# Fitting a Nanobody to a Ubiquitin Ligase Surface

The surface covered here mixes grease with positive charge. The target is an E3 ubiquitin protein ligase from Hymenolepididae, possibly one domain of it; such enzymes help attach ubiquitin to other proteins. Y28 and L32 lie on its helices, F50 and V52 on a strand, and I84, Y85 and L86 in a loop near the end of the chain. Lysines K42, K48 and K71 stand among them.

Target sequence: MKRKYERLRKIEQSHNADEVLLAEIQDYKEQLACPTCKTHKKDAILTKCFHVFCLNCLKTRYETRNRKCPKCNATFGANDYHRIYLT

The binder is a nanobody, numbered here sequentially along its chain.

Starting nanobody sequence: QVQLVETGGGLVQAGGSLRLSCATSGFISVFSLEGWYRQAPGKERELVASINRAGRANYADSVKGRFTISRDNAKNTISLEMNSLKPDDTAVYYCNILDLVPDDMHNWGQGTQVTVSS

This is the structural model for those sequences.
Amino acid sequence: MKRKYERLRKIEQSHNADEVLLAEIQDYKEQLACPTCKTHKKDAILTKCFHVFCLNCLKTRYETRNRKCPKCNATFGANDYHRIYLT
Amino acid sequence: QVQLVETGGGLVQAGGSLRLSCATSGFISVFSLEGWYRQAPGKERELVASINRAGRANYADSVKGRFTISRDNAKNTISLEMNSLKPDDTAVYYCNILDLVPDDMHNWGQGTQVTVSS
């Protein structure tokens, strides 16, 4: 059921969307955004706790030795984060 | 409320094939990822394959080329075709839907046992 999301994206790009539709688009963008950086989309999963973030945030935490899930503080290692594609 | 029921597990000899199926019911939002995970005794549950709403699949390195995930939207089923099975594939296999609404909720099936004999 990708059609509804793609329709909303086209309305946003048309610059003719009303305030209600723009608010709905913003809500969807916030649901897709990484909760840590709020800039990149969710595209990685921690397989010990199954919480999702952007891959950049997880790689950075691993490489800077802050190797804990941003949401639940569970420790993760090099083999515990993996790329996923929500969109 | 999403409910998931796995079928298709069993005992098979190495080199054999199995097809797992996951019947889904309930509402599944457009912001979801469907997939198969597995857990062998004494090991952590691992992601095996995932498929998004657009049909893009992703696989663990250990199963690439041997396993295929697919979705039948008309039947509300997610399938995992497993070929060239190895003893290391022995595990309980779980169907999963990650739904971003309301807050990245995972929905798990009860699991189905796959046993690959040498």
């Amino acid at each position: 059921m990708k059609r509804k999301y793609e329709r909303l994206r086209k309305i946003e790009q048309s610059h003719n969307a009303d305030e209600v539709l723009l608010a709905e688009i913003q809500d969807y963008k916030e649901q897709l955004a990484c909760p840590t950086c709020k800039t990149h989309k969710k595209d990685a999963i921690l397989t010990k706790c199954f919480h999702v973030f952007c891959l950049n945030c997880l790689k950075t935490r691993y490489e800077t030795r802050n190797r804990k899930c941003p949401k639940c503080n569970a420790t993760f290692g090099a083999n515990d984060y993996h790329r996923i594609y929500l969109t | 409320q999403v409910q998931l029921v796995e079928t298709g597990g069993g005992l098979v000899q190495a080199g054999g094939s199995l097809r797992l199926s996951c019947a889904t019911s309930g509402f599944i939002s457009v912001f979801s990822l469907e997939g198969w995970y597995r857990q062998a005794p004494g090991k952590e549950r691992e992601l095996v394959a995932s498929i998004n709403r657009a049909g893009r699949a992703n696989y663990a390195d250990s199963v690439k080329g041997r396993f295929t995930i697919s979705r039948d939207n008309a039947k509300n089923t997610i399938s995992l075709e497993m070929n060239s099975l190895k003893p290391d594939d022995t595990a309980v296999y779980y169907c999963n839907i990650l739904d971003l609404v309301p807050d990245d909720m995972h929905n798990w099936g009860q699991g189905t046992q796959v046993t690959v004999s040498s």

In the starting model, the binder's F31 and L33 (CDR1) and L100 (CDR3) cover greasy target residues, while N52 and N58 (CDR2) hydrogen-bond to the target's backbone at Y85 and R83. D103 and D104 (CDR3) form salt bridges with K71 and K42. Structures and binding outcomes alike are computed; no laboratory measurement supports them.

Each candidate below carries two mutations and is compared with the baseline, the best design so far.

## S32Q/D104Y

The S32Q/D104Y variant was predicted to engage the target less strongly than the baseline did, so the baseline stayed. S32, in CDR1, had only grazed the target's L86, and Q32 made no steady contact. In CDR3, D104 had paired with K42 and packed against V52; Y104 did neither. The pose shifted, and D103 picked up a salt bridge with K42 while L33 lost L86 and R45 lost F50. With contacts both gained and lost, the model does not single out a cause.

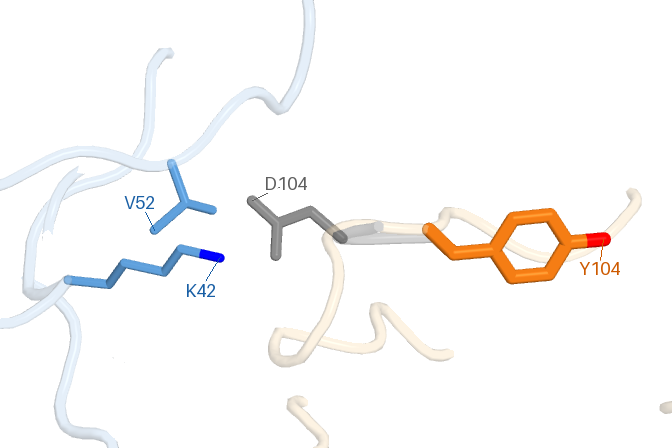
D104Y in CDR3, with the target's K42 and V52. Only one of the repeated predictions is pictured each time, with dashes for its possible hydrogen bonds; a bond that most other predictions lack is treated as absent in the text.

## S32Y/L33A

S32Y/L33A: a much worse binder, by prediction. The baseline was kept. L33 in CDR1 had packed on the target's I84 and L86, beside S32's slight touch on L86. The variant's pose was too uncertain to read new contacts from. Alanine is much smaller than leucine, so a likely factor is less greasy surface to offer I84 and L86, though S32Y may share the blame.

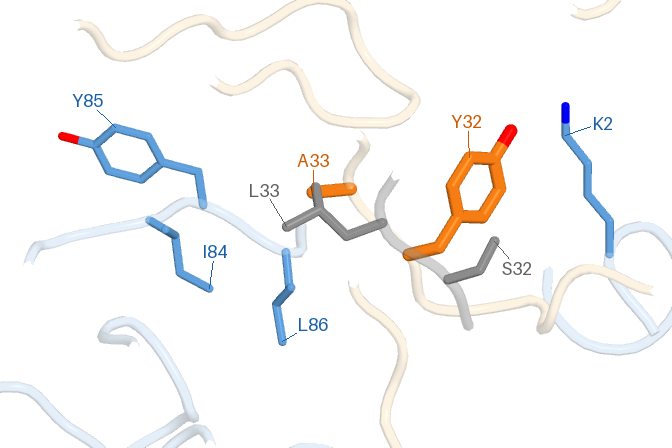
S32Y and L33A in CDR1, with the target's K2, I84, Y85 and L86.

## V30I/L98K

The predicted effect of V30I/L98K was strongly unfavorable for binding, and the baseline did not change. V30 in CDR1 had no steady target contact; L98, at the start of CDR3, brushed V52, I84 and L86. No reliable pose came back for the variant. Lysine's charge probably sits poorly beside those three greasy residues, but the pairing leaves V30I's share unknown.

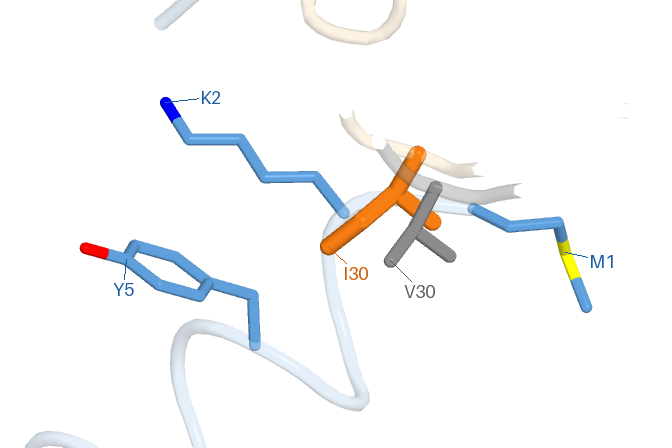
V30I in CDR1, laid onto the earlier design's pose, with the target's M1, K2 and Y5.

## S32F/D103S

S32F/D103S was predicted to render the binder less sticky toward the target, and it was set aside. D103 in CDR3 had formed a salt bridge with the target's K71, while S32 merely skimmed L86. The new contacts could not be modelled with confidence. Serine carries no charge to pair with a lysine, which may explain some of the decline; S32F was not tested separately.

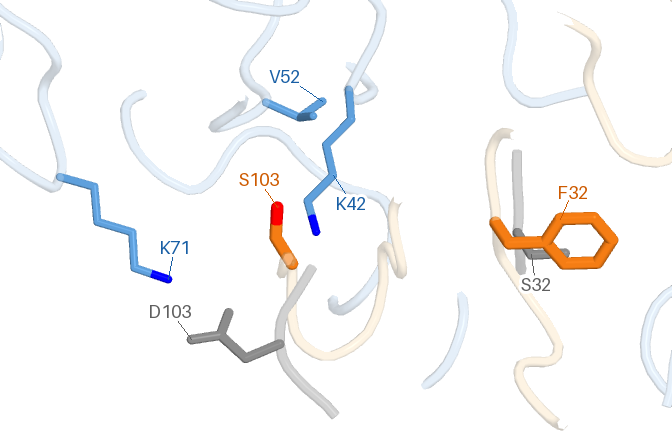
S32F in CDR1 and D103S in CDR3, with the target's K42, V52 and K71.

## R56L/P102I

Regarding the target, the R56L/P102I variant was predicted to be a worse binder than the baseline, which therefore remained. R56 in CDR2 had packed on the target's Y85, whereas P102 in CDR3 had no steady contact. The variant's placement was unclear. Leucine is shorter than arginine and lacks its charge, so it may suit the tyrosine ring less well, but P102I changed at the same time.

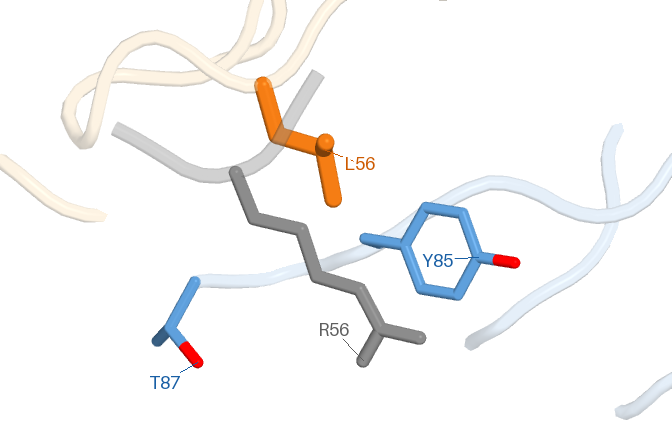
R56L in CDR2, with the target's Y85 and T87.

## F31V/L98G

With F31V/L98G, the binder was predicted to hold the target far less firmly. The baseline stood. F31 in CDR1 had packed on the target's Y28 and L32, and L98 had lightly touched V52, I84 and L86. The model gave no dependable view of the replacements. Both mutations remove greasy bulk, and F31V also removes an aromatic ring; that shared loss is a plausible reason, without dividing it between them.

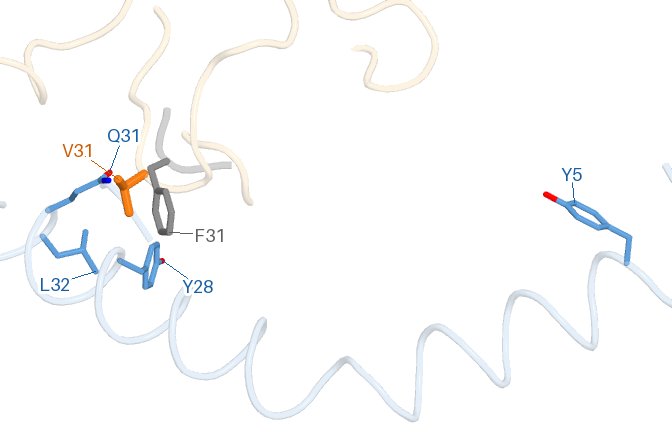
F31V in CDR1, with the target's Y5, Y28, Q31 and L32.

## N58S/D104T

The N58S/D104T variant was predicted to engage the target more strongly than the baseline did, and both mutations were carried forward. S58 in CDR2 kept the hydrogen bond to the backbone of the target's R83 but gave up N58's packing on Y85. T104 lost the aspartate's contacts with K42 and V52. As the pose shifted, V30 reached K2, and framework residue L47 packed on I45 and formed a backbone hydrogen bond with T47. Those new contacts may have outweighed the losses, which also included F31 on Y28 and L33 on L86.

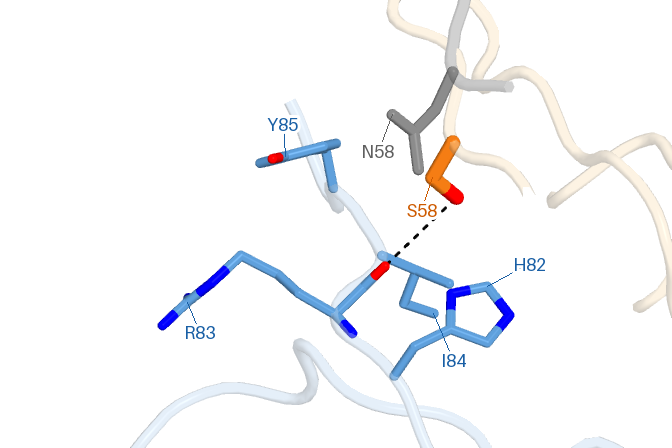
N58S in CDR2, with the target's H82, R83, I84 and Y85.

## R53L/M105L

R53L/M105L: a better binder, by prediction, and the new baseline. In CDR2, R53 had placed its positive charge near the target's K2; L53 made no steady contact. In CDR3, L105 packed on F50 just as M105 had. Removing two like charges from each other's neighborhood probably helped, although the contribution of M105L cannot be separated.

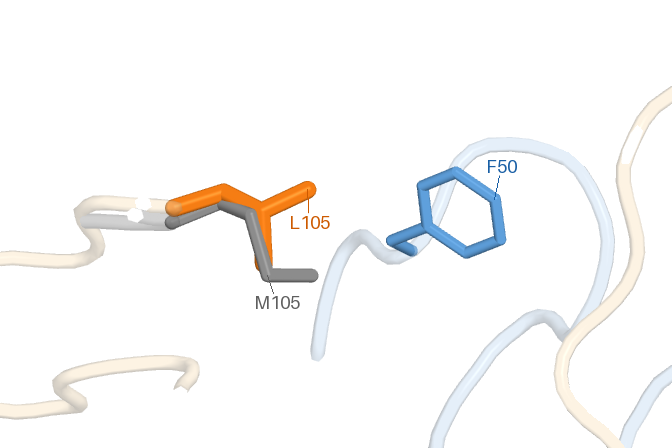
M105L in CDR3, with the target's F50.

## V30I/L98P

The predicted effect of V30I/L98P was strongly unfavorable for binding, so the baseline was retained. V30 now packed on the target's M1 and K2, and L98 grazed I45, F50 and V52. The variant had no trustworthy pose. Proline is more rigid than leucine and may disturb the start of CDR3, but this is only an inference, and V30I was present too.

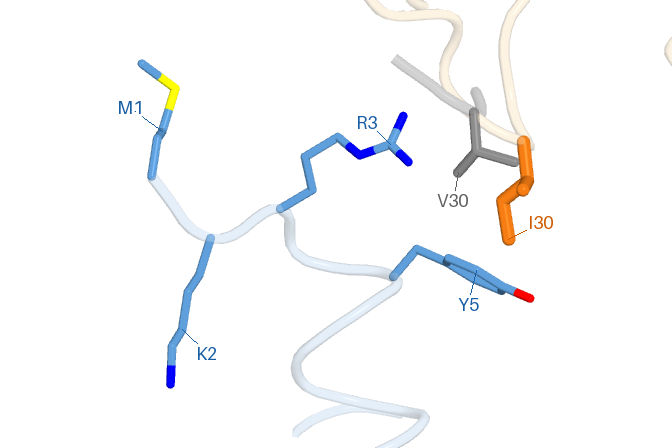
V30I in CDR1, with the target's M1, K2, R3 and Y5.

## S29H/P102R

S29H/P102R was predicted to render the binder stickier toward the target, and both mutations joined the baseline. Neither new side chain made steady contact: H29 in CDR1 was as free as S29 had been, and R102 in CDR3 gave up P102's faint touch on Q31. Nearby, however, D103 gained a salt bridge with the target's K71. That attraction between opposite charges may account for the gain, without showing which mutation brought it about.

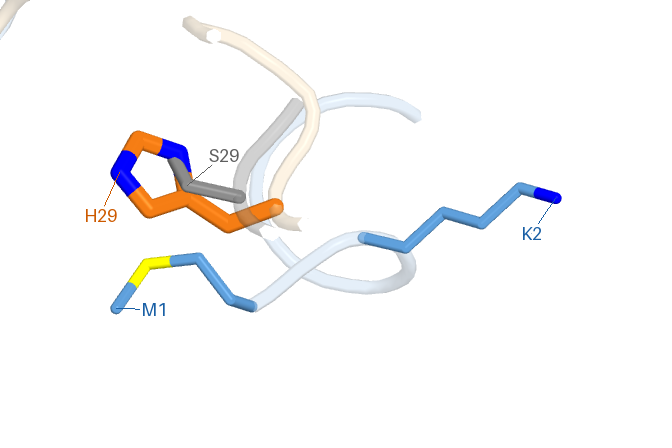
S29H in CDR1, with the target's M1 and K2.

## S58T/V101I

Regarding the target, the S58T/V101I variant was predicted to be a worse binder than the baseline, which was left unchanged. T58 preserved the hydrogen bond to R83's backbone and added packing on Y85. I101 in CDR3 kept V101's contacts with Q31 and L32 and added Y28. Elsewhere, E44 gained a salt bridge with K48, but F31 lost Y28 and D103 lost its salt bridge with K71. The loss of that charge pair may have mattered more than the added packing.

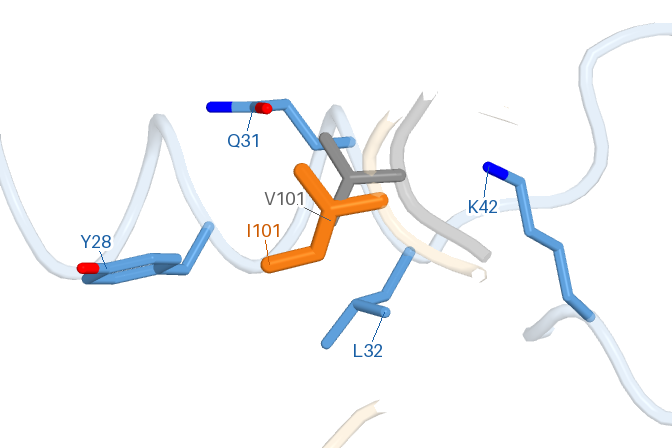
V101I in CDR3, with the target's Y28, Q31, L32 and K42.

## V30A/S58Y

With V30A/S58Y, the binder was predicted to hold the target far less firmly, and the baseline was kept. A30 only skimmed the target's M1, K2 and Y5, where V30 had made no steady contact. In CDR2, Y58 barely met R83 and lost serine's hydrogen bond to its backbone. Tyrosine is far bulkier than serine, so crowding at this position is a likely factor, though not an isolated one.

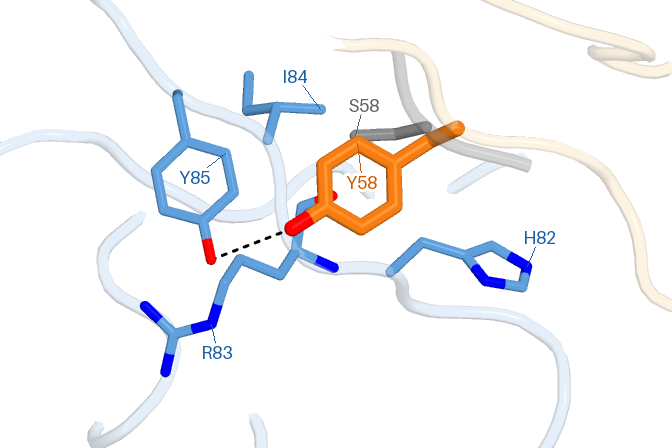
S58Y in CDR2, with the target's H82, R83, I84 and Y85.

## H29W/S50M

The H29W/S50M variant was predicted to engage the target far less strongly than the baseline did, and neither mutation was kept. W29 packed on the target's Y28, where H29 had touched nothing steadily. M50 in CDR2 packed on I45, replacing S50's slight contact with I84. N52 also gained L86, yet S58 lost its hydrogen bond to R83's backbone and V101 lost L32. The large new side chains may have gained their contacts at the expense of those established ones.

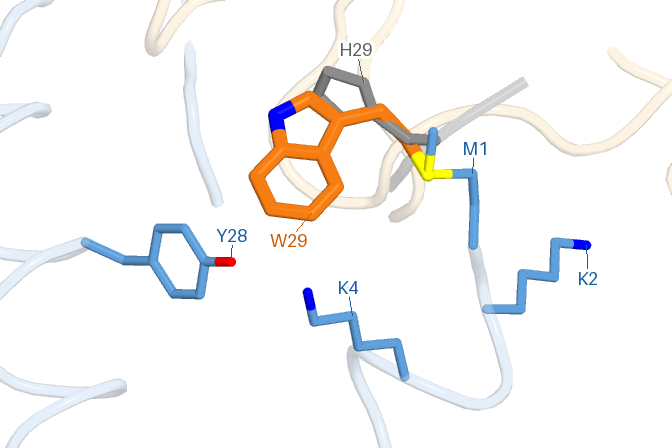
H29W in CDR1, with the target's M1, K2, K4 and Y28.

## L33F/V101I

L33F/V101I: a much worse binder, by prediction. The baseline remained in place. F33 kept L33's packing on the target's I84 and added I45; I101 kept Q31 and L32 and added Y5. On contacts alone this should not have been a setback, so the list does not explain it. Poor accommodation of the extra bulk is possible, but the model does not show it directly.

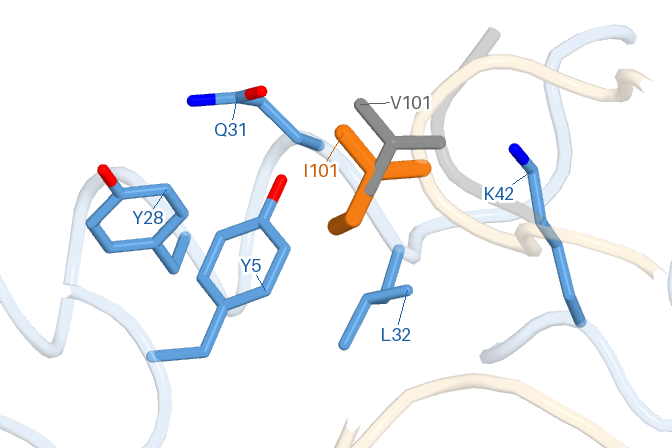
V101I in CDR3, with the target's Y5, Y28, Q31, L32 and K42.

## H29D/V30M

The predicted effect of H29D/V30M was neutral for binding, and the baseline was not replaced. D29 lightly touched the target's M1, and M30 packed on Y5, where neither predecessor had a steady contact. Meanwhile, L100 in CDR3 lost its packing on L86. The gains and the loss may roughly have cancelled.

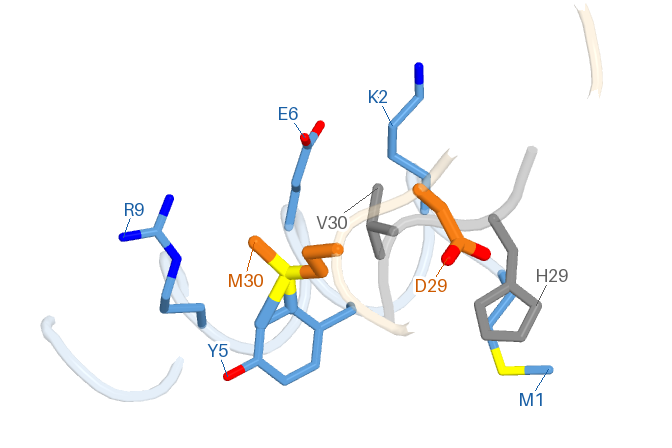
H29D and V30M in CDR1, with the target's M1, K2, Y5, E6 and R9.

## V30P/F31V

V30P/F31V was predicted to render the binder less sticky toward the target, leaving the baseline as it was. P30 packed on the target's M1 and Y5, a gain over V30. V31 still met Y5, Y28 and L32, the same residues as F31. Valine is smaller and has no ring, so it probably covers them less fully, though V30P may also have contributed.

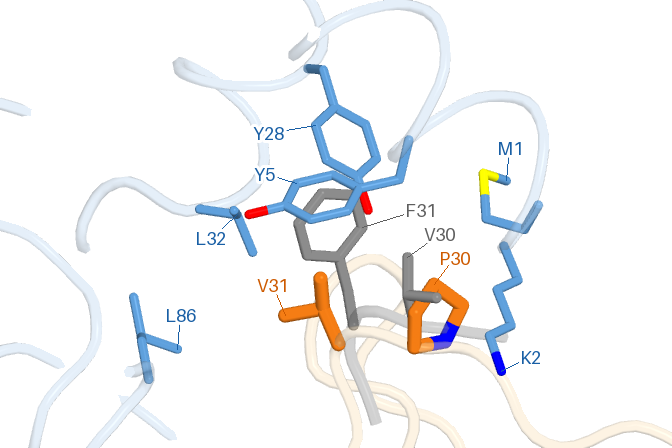
V30P and F31V in CDR1, with the target's M1, K2, Y5, Y28, L32 and L86.

## Y59R/L98I

Regarding the target, the Y59R/L98I variant was predicted to be a worse binder than the baseline, and it was not adopted. R59 in CDR2 brushed the target's H82 much as Y59 had. I98 still grazed I45 and F50 but no longer V52. These differences are too small to explain the result with any confidence.

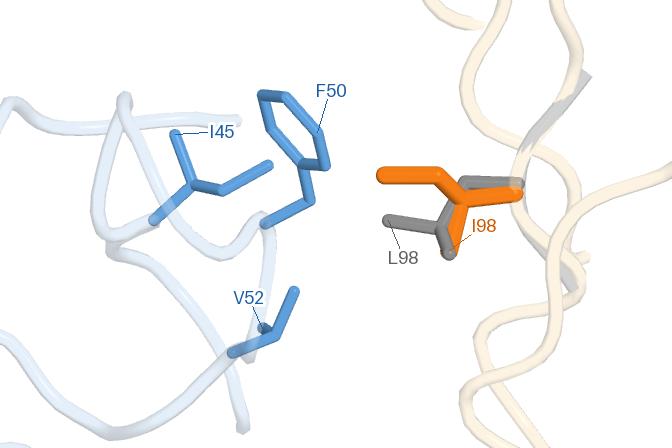
L98I in CDR3, with the target's I45, F50 and V52.

## The final design

The best design overall was the baseline set by S29H/P102R, which also carried N58S, D104T, R53L and M105L. It was predicted to bind far better than the starting nanobody, with a confidently modelled interface.

Final nanobody sequence: QVQLVETGGGLVQAGGSLRLSCATSGFIHVFSLEGWYRQAPGKERELVASINLAGRASYADSVKGRFTISRDNAKNTISLEMNSLKPDDTAVYYCNILDLVRDTLHNWGQGTQVTVSS

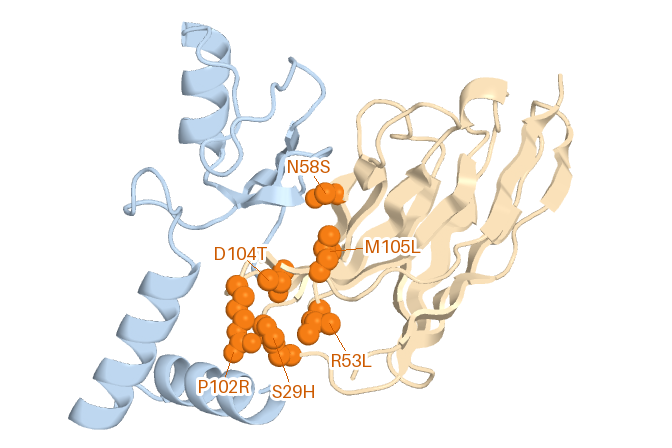
The whole final complex, with the target in pale blue, the binder in pale orange, and the side chains that differ from the start as orange spheres.

## What this target wants from a binder

The predictions favor a greasy core with well-placed polar contacts around it. At F31, a large aromatic side chain suits the target's Y5, Y28 and L32; both candidates with valine there fared worse. L33 faces I84, and both smaller alanine and larger phenylalanine appeared in much weaker candidates. L98 makes only light contacts, yet lysine, glycine, proline and isoleucine all accompanied declines, so leucine is the cautious choice. L105 packs on F50, with L47 and framework residues Y37 and R45 nearby on the same strand region.

Among the polar positions, small S58 reaches the backbone of R83; tyrosine lost that bond, while threonine kept it but still belonged to a weaker candidate. N52 bonds to the backbone of Y85, and R56 packs on Y85's ring. An acidic D103 suits lysines K42 and K71. Position 104 did not need its acid: threonine was part of an improvement, tyrosine part of a decline.

The predictions advise against positive charge near K2, bulk at positions 29 and 50, and isoleucine at V101, even where it adds contacts. Every mutation was tested with a partner, so these are leanings rather than isolated effects. The broader lesson is that a new contact is worth little if it costs an established one.